A binder at this site on the quinol monooxygenase YgiN from Cytophagales has to satisfy two kinds of chemistry at once. Helices and strands meet in a hydrophobic patch bordered by charged and polar side chains, so the nonpolar surface must be covered without stranding the groups around it.

Target sequence: MKTVKVTYKVSSNFAVQNMDNIKAFIEDIKKMNDPAIRYVSYLGSDKQTFTHIASFENDEAQKRFLSLPSFKSFQVKRDESGLEIGQDIDELSLVAATYKLFD

Starting nanobody (VHH): QVQLVESGGGLVQAGGSLRLSCAASGRTSSIKGMGWFRQAQGKEREFVATITLRDGNTYYTNSVKGRFTISRDDATNTVYLQMNSLKPEDTAIYYCAASKEMDLWLLSLDDEYQYWGQGTQVTVSS

Folding the sequences together gives this model.
């Protein structure tokens, strides 16, 4: 099991487009119906900072996700927008949860 | 074609420091990311750290975060890995790698790298 936190800040002019791009790749994750992938995206109170938390049961699930065309398109558009704060990626260790992430 | 040459490996006591260097030469204009991987005896090769060459963004595996620093000298096409507070579990062959990929998350995956150095041994004694 692997959990990754990604944080970045977009320009205010790109924030709405970035949300739409996120919704598009989230729909593709939903269509995969893959129980080994858990993904959530949050918008911070400044309306510009995004935090994504993704958990994968195994490396194969992570690779399947990272190969999604809509996710790759989202990454290109986000990076070309001129980020105010670049990506910070942190691998998290599970300490505890009130539910099982994966069965 | 891109050639990668590592240097700076060696034997060091636990708690010590080493600085690895990786010099890139050849047709380097297509390279967008560079990284370090390591392989301990009997284990699979694992990701250590990566840096994007345009923006200088970095990503580290958890076990080295806060102890290792990846950096680049744009003028010399050289990438460094400063390794501080070394532990016996850091003992491995360290490989430099270069990629046409720019995404930090993808640059944690070894199959996203097209060019590899021959490796340099780092041994940390207790």
């Amino acid at each position: 099991m692997k959990t990754v936190k990604v944080t970045y800040k977009v320009s205010s002019n790109f924030a709405v487009q970035n949300m739409d791009n996120i919704k598009a790749f989230i729909e593709d994750i939903k269509k995969m119906n893959d129980p080994a992938i858990r993904y959530v995206s949050y918008l911070g109170s400044d309306k510009q900072t995004f935090t994504h938390i993704a958990s994968f049961e195994n490396d194969e699930a992570q690779k399947r996700f990272l190969s999604l065309p809509s996710f790759k398109s989202f990454q290109v558009k986000r990076d070309e927008s001129g980020l105010e704060i670049g990506q910070d990626i942190d691998e998290l260790s599970l300490v505890a949860a009130t539910y099982k992430l994966f069965d | 074609q891109v050639q990668l040459v590592e240097s700076g490996g060696g034997l060091v006591q636990a708690g010590g420091s080493l600085r690895l260097s990786c010099a890139a030469s050849g047709r380097t204009s297509s390279i967008k990311g560079m990284g370090w991987f390591r392989q301990a005896q009997g284990k699979e090769r694992e990701f250590v750290a990566t840096i994007t060459l345009r923006d200088g963004n970095t990503y580290y595996t958890n076990s080295v975060k806060g102890r290792f620093t990846i950096s680049r000298d744009d003028a010399t096409n050289t990438v460094y890995l400063q390794m501080n507070s070394l532990k016996p579990e850091d003992t491995a062959i360290y490989y430099c790698a270069a990629s046409k990929e720019m995404d930090l998350w993808l640059l944690s995956l070894d199959d996203e790298y097209q060019y590899w150095g021959q490796g340099t041994q780092v041994t940390v004694s207790s």

Residues are numbered sequentially along each chain, without an antibody numbering scheme. All structures and binding effects here are computed estimates that only experiments could confirm.

Initially, the binder's CDR3 places Trp105 in the hydrophobic patch, with Leu104 and Leu106 alongside. Its Asp103 and Asp111 pair with the target's Arg78 and Lys63, while framework residues Asn62 and Lys65 meet the target's Glu91 backbone and Asp90. Each variant is compared with the template, the best design up to that point. Mutations always refer to the binder.

## Variant 1: Y59W

Y59W comes out behind in the prediction. Tyr59 in CDR2 rests against the target's Ile89, but with the larger tryptophan the complex cannot be modelled reliably. The contacts offer no explanation, and tyrosine stays.

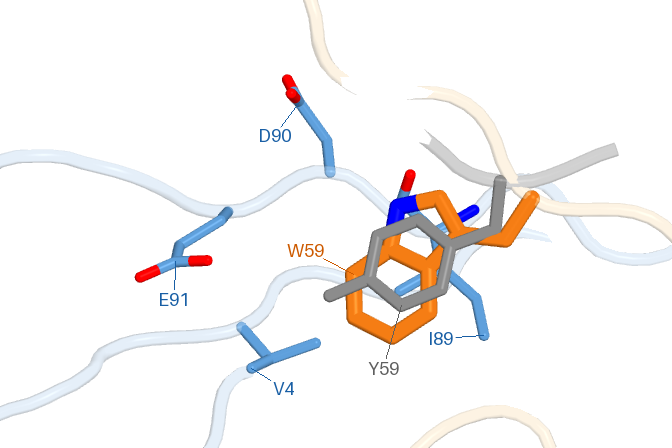
Y59W near the target's Ile89, Asp90 and Glu91, with the old side chain gray, the new one orange and target residues blue. Dashes in these pictures mark polar contacts in a single prediction; the text goes by what most predictions agree on, which may be fewer bonds.

## Variant 2: M102Y

M102Y is expected to enhance affinity. Met102 in CDR3 has no consistent partner, whereas tyrosine lies against Asp79 on a target helix. A rigid ring with a polar tip may suit this charged border better than a flexible methionine. This variant becomes the template.

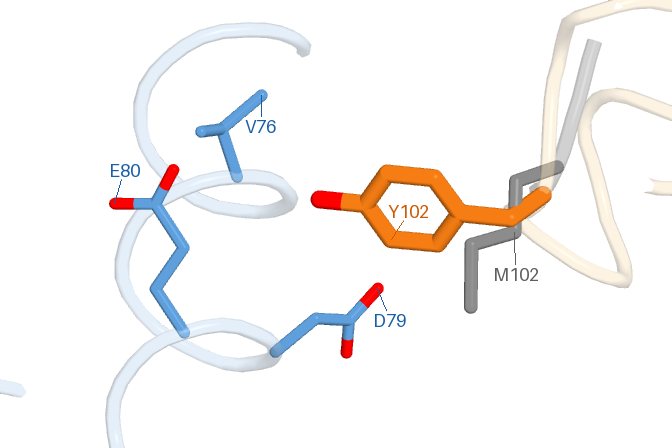
M102Y beside the target's Val76, Asp79 and Glu80.

## Variant 3: W105L

With W105L, the design falls far behind in the prediction. The CDR3 tryptophan touches the target's Val4, Val6, Tyr39, Ala54, Phe56, Phe65, Leu66, Phe71 and Ile89, and leucine yields no dependable binding geometry. Although hydrophobic, leucine is probably too small to span this pocket. Trp105 is retained.

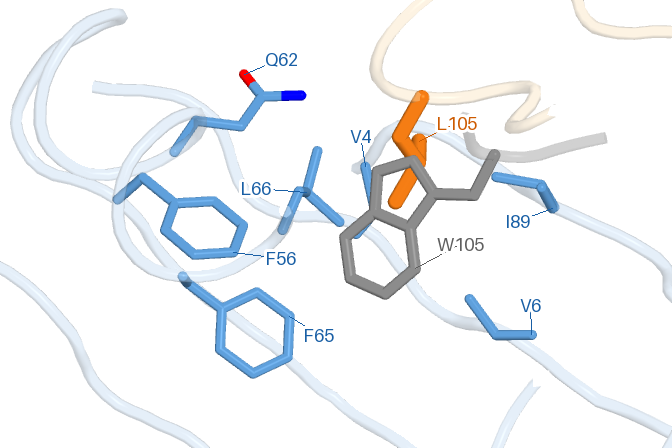
W105L among target residues including Val4, Val6, Phe56, Phe65 and Leu66.

## Variant 4: E112W

E112W leaves predicted affinity essentially unchanged. CDR3 position 112 trades a salt bridge with the target's Lys72 for nonpolar contact with Leu66, while the binder's Trp105 loses touch with Ile89. Gains and losses may cancel, and the mutation is not adopted.

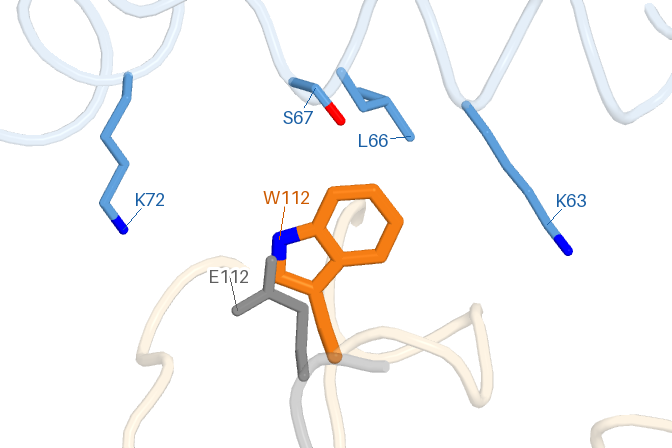
E112W near the target's Lys63, Leu66, Ser67 and Lys72.

## Variant 5: Y59W

Made on the template containing Tyr102, Y59W comes out level in the prediction. Tryptophan now takes over tyrosine's contact with the target's Ile89. The larger ring can apparently fit, but brings no clear benefit, so the template is unchanged.

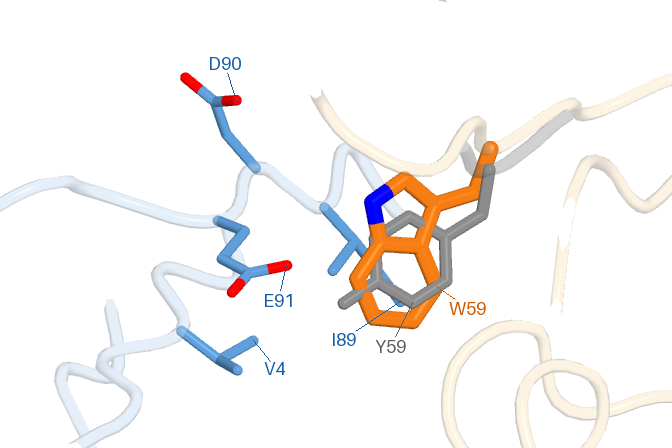
Y59W beside the target's Val4, Ile89, Asp90 and Glu91.

## Variant 6: W105F

W105F is expected to reduce affinity sharply. Tryptophan's broad contact with the pocket gives way to an uncertain placement of the binder. Aromatic character alone seems insufficient: like leucine, phenylalanine lacks the reach and the NH group of an indole. Tryptophan stays.

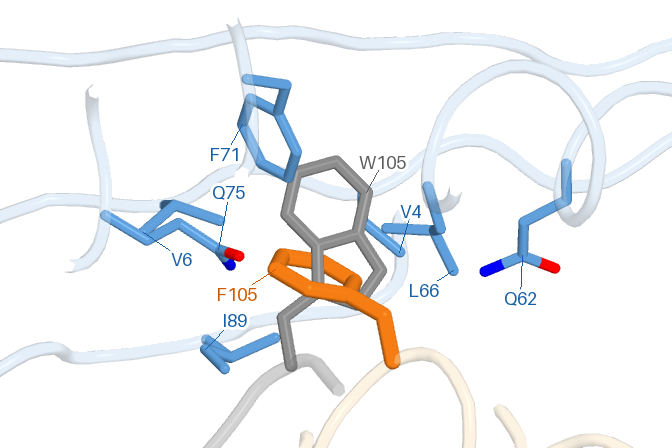
W105F among target residues including Val4, Val6, Leu66 and Phe71.

## Variant 7: Y102G and W105F

Together, Y102G and W105F come out far behind in the prediction and are discarded. They remove the ring beside the target's Asp79 and shrink the one in the pocket, leaving no reliable model. Since W105F alone causes a large setback, the pair says little about glycine.

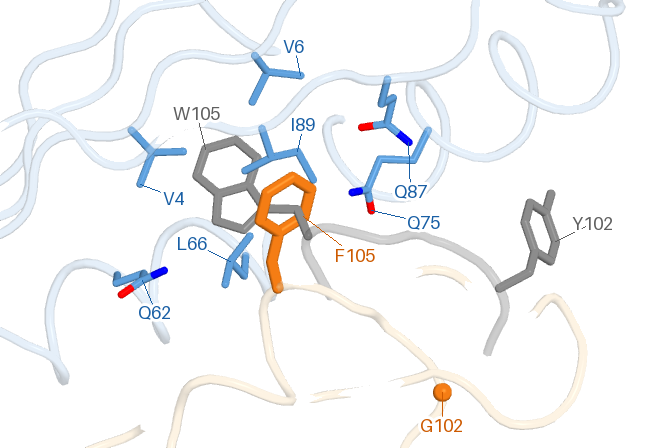
Y102G and W105F, with target residues including Val6, Leu66, Gln75 and Gln87.

## Variant 8: Y102R

The prediction puts Y102R behind the template. Arginine forms a salt bridge with the target's Glu80 in place of tyrosine's contact with Asp79. An exposed ion pair must compete with water and restrain a flexible side chain, so it may be worth less than a settled ring. Tyr102 remains.

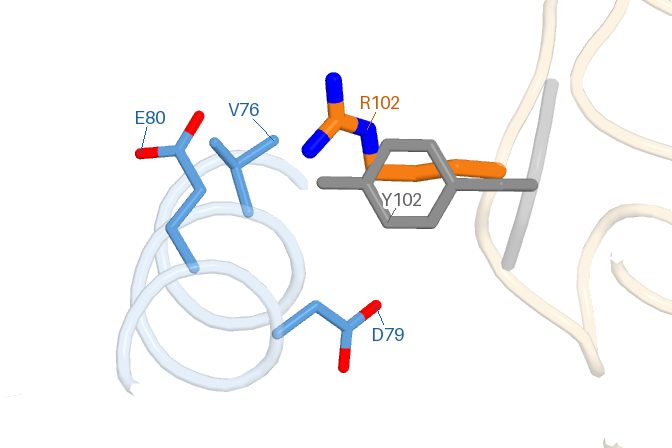
Y102R near the target's Val76, Asp79 and Glu80.

## Variant 9: Y59D and W105V

A large loss of affinity is expected from Y59D with W105V. Aspartate replaces the ring against the target's Ile89, valine replaces the pocket-filling indole, and no convincing complex emerges. The earlier results at position 105 make valine a likely cause, but a charge near the target's Asp90 and Glu91 could contribute. Neither is kept.

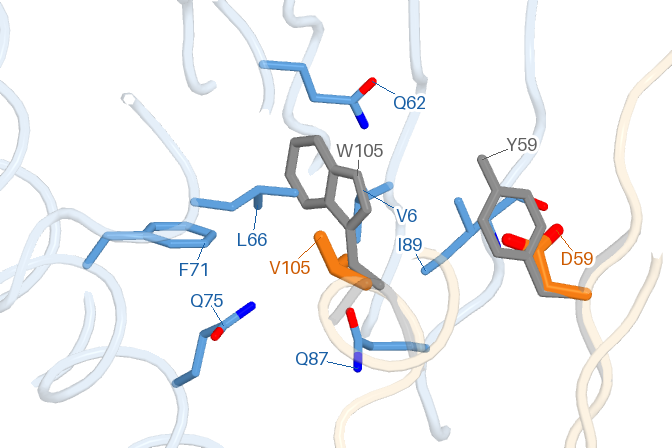
Y59D and W105V laid onto the earlier design's pose, with target residues including Val6, Leu66, Phe71 and Ile89.

## Variant 10: L109Q

L109Q comes out ahead in the prediction. Both side chains at this CDR3 position touch the target's Leu66, and elsewhere the binder's Asn57 gains a hydrogen bond to the Gln87 backbone. Glutamine may preserve the contact while better suiting a polar edge, although the local contacts do not explain the gain. This becomes the template.

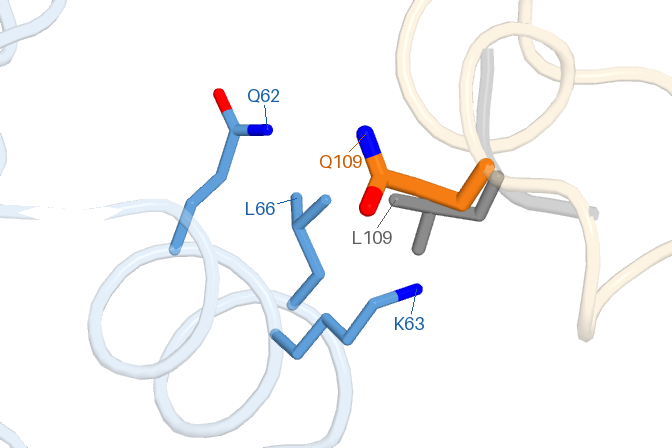
L109Q beside the target's Gln62, Lys63 and Leu66.

## Variant 11: Q109R

Q109R is expected to reduce affinity. Arginine makes a salt bridge with the target's Asp59, hydrogen bonds to Gln62 and touches Lys63 and Leu66. However, the binder's Asn57 loses its bond to Gln87, and its Leu106 loses contact with Lys72. Local gains may thus come at the expense of fit elsewhere. Gln109 is retained.

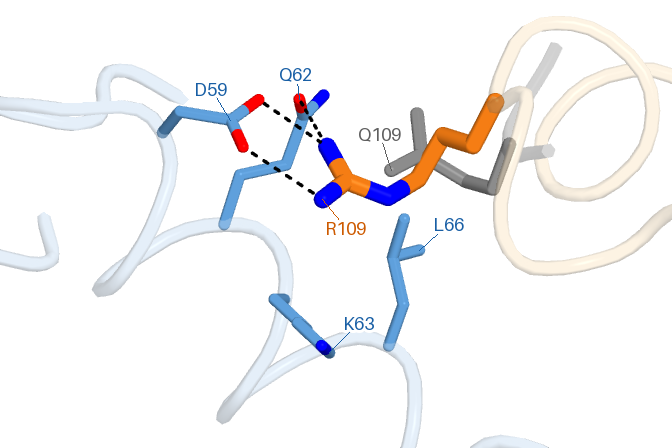
Q109R among the target's Asp59, Gln62, Lys63 and Leu66.

## Variant 12: Y59P and D111I

Combining Y59P with D111I leaves the design far behind in the prediction. The ring against the target's Ile89 and the CDR3 salt bridge to Lys63 are both removed, and the binder's position becomes uncertain. Proline might distort the CDR2 backbone, but the two effects cannot be separated. The template stands.

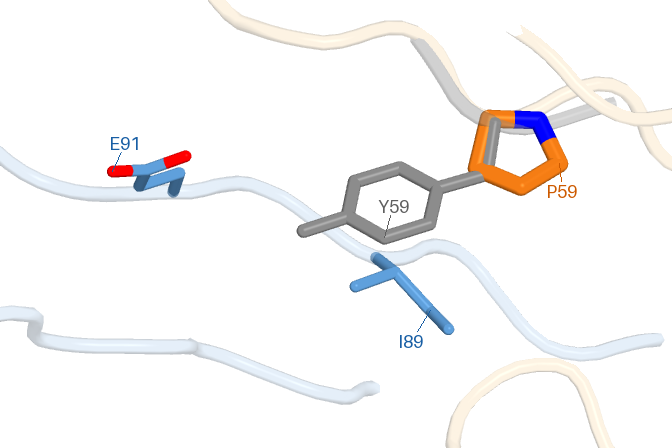
Y59P laid onto the earlier design's pose, near the target's Ile89 and Glu91.

## Variant 13: Y59W and E112W

Y59W and E112W together are expected to enhance affinity. Trp59 covers the target's Ile89, and Trp112 meets Leu66. The target's Lys72 loses the binder's Glu112 and Leu106 as partners but gains a salt bridge with Glu101, which may offset the cost. Neither mutation helped alone, but those templates lacked Gln109, so the benefit could depend on the pairing, the background or both. Both are carried forward.

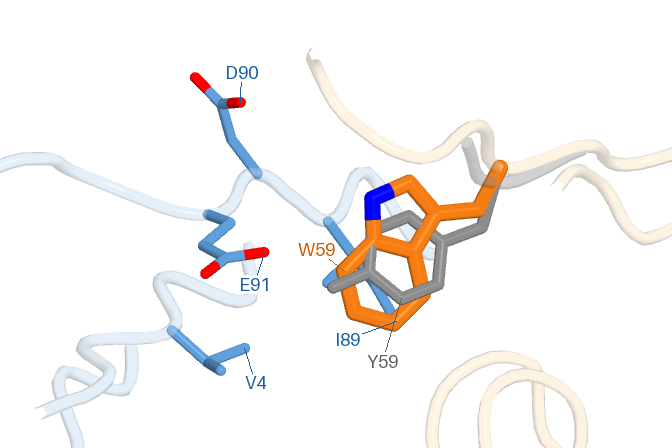
Y59W near the target's Val4, Ile89, Asp90 and Glu91.

## Variant 14: N57D and L106F

N57D with L106F comes out far behind in the prediction, and neither is adopted. In the template, CDR2 Asn57 bonds to the target's Gln87 backbone, and CDR3 Leu106 sits against Leu66 and Gln75. The variant has no trustworthy bound arrangement. Aspartate lacks asparagine's hydrogen bond donor and phenylalanine may crowd the helices, so either could be responsible.

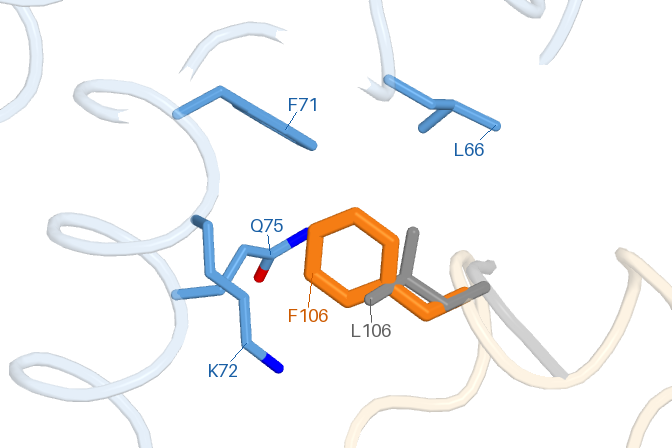
L106F beside the target's Leu66, Phe71, Lys72 and Gln75.

## Variant 15: D111G

D111G makes little difference to predicted affinity. Asp111 touches the target's Lys63 and forms a salt bridge with it, whereas glycine has no lasting contact. That bridge appears dispensable, perhaps because the binder's Asp110 also pairs with Lys63 in the template. With no gain, Asp111 stays.

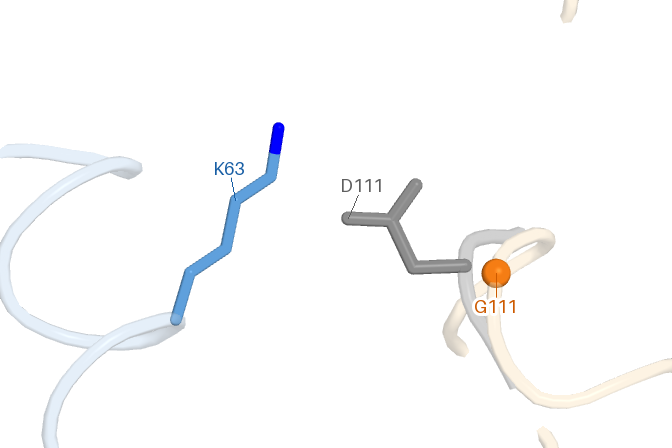
D111G beside the target's Lys63.

## Variant 16: D103F and D111S

D103F with D111S is expected to reduce affinity greatly, and the pair is dropped. CDR3 Asp103, despite lying near the target's like-charged Asp79, hydrogen bonds to Gln75 and Gln87 and pairs with Arg78. Phenylalanine cannot supply these bonds, serine removes a bridge to Lys63, and the modelled complex becomes unreliable. Since position 111 tolerates glycine, D103F is the likelier cause, though it is not tested alone.

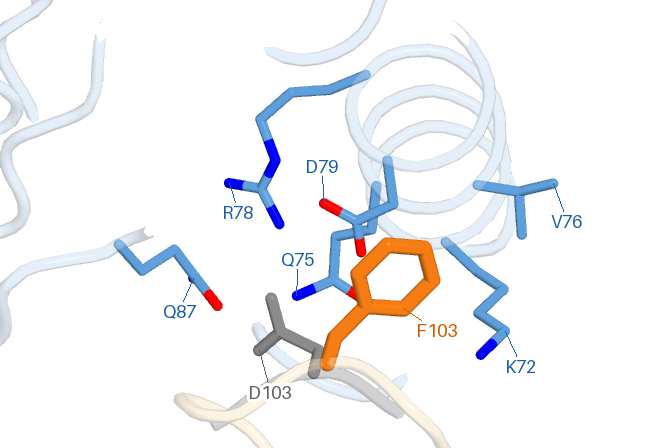
D103F laid onto the earlier design's pose, with target residues including Gln75, Arg78, Asp79 and Gln87.

## Variant 17: E101I and L104W

The prediction places E101I with L104W far behind, so the template is kept. In CDR3, Glu101 pairs with the target's Lys72, while Leu104 touches Gln87 and Ile89 and bonds to Gln87 through its backbone. The variant cannot be positioned with confidence. Lost charge pairing, excess bulk or both could account for this.

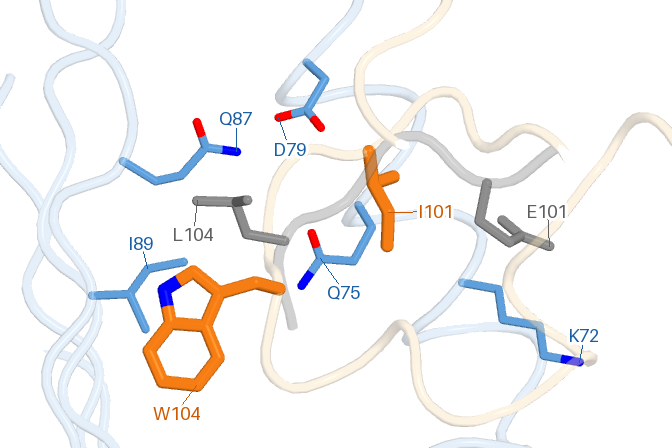
E101I and L104W near the target's Lys72, Gln75, Asp79, Gln87 and Ile89.

## The resulting design

The best design is variant 13, which carries Y59W, M102Y, L109Q and E112W. It comes out far ahead of the starting nanobody in the prediction, with a confidently modelled interface.

Final sequence: QVQLVESGGGLVQAGGSLRLSCAASGRTSSIKGMGWFRQAQGKEREFVATITLRDGNTWYTNSVKGRFTISRDDATNTVYLQMNSLKPEDTAIYYCAASKEYDLWLLSQDDWYQYWGQGTQVTVSS

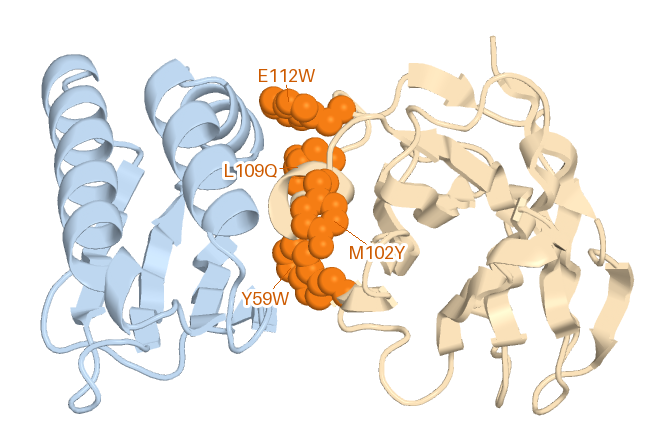
The whole final complex, with the target pale blue, the binder pale orange and side chains that differ from the start as orange spheres.

## What the target asks of a binder

Above all, the predictions favor tryptophan at binder position 105, filling the hydrophobic pocket and, in the final model, hydrogen bonding to the target's Gln62. Around it, they favor tyrosine at 102 against the target's Asp79, neutral glutamine at 109 beside Leu66, and, in that background, tryptophans at both 59 and 112 against Ile89 and Leu66.

Evidence from paired mutations is less direct, but supports keeping the binder's Asp103 for the polar cluster around the target's Arg78, Glu101 for Lys72, Asn57 for the Gln87 backbone, and leucines at 104 and 106. The framework contacts of Asn62 and Lys65 persist but are untested, while position 111 can give up its charge.

The predictions argue against smaller side chains at 105 and against arginine at 102 or 109, where a new salt bridge accompanies weaker predicted binding. They favor a well-filled hydrophobic pocket with a border that fits as a whole.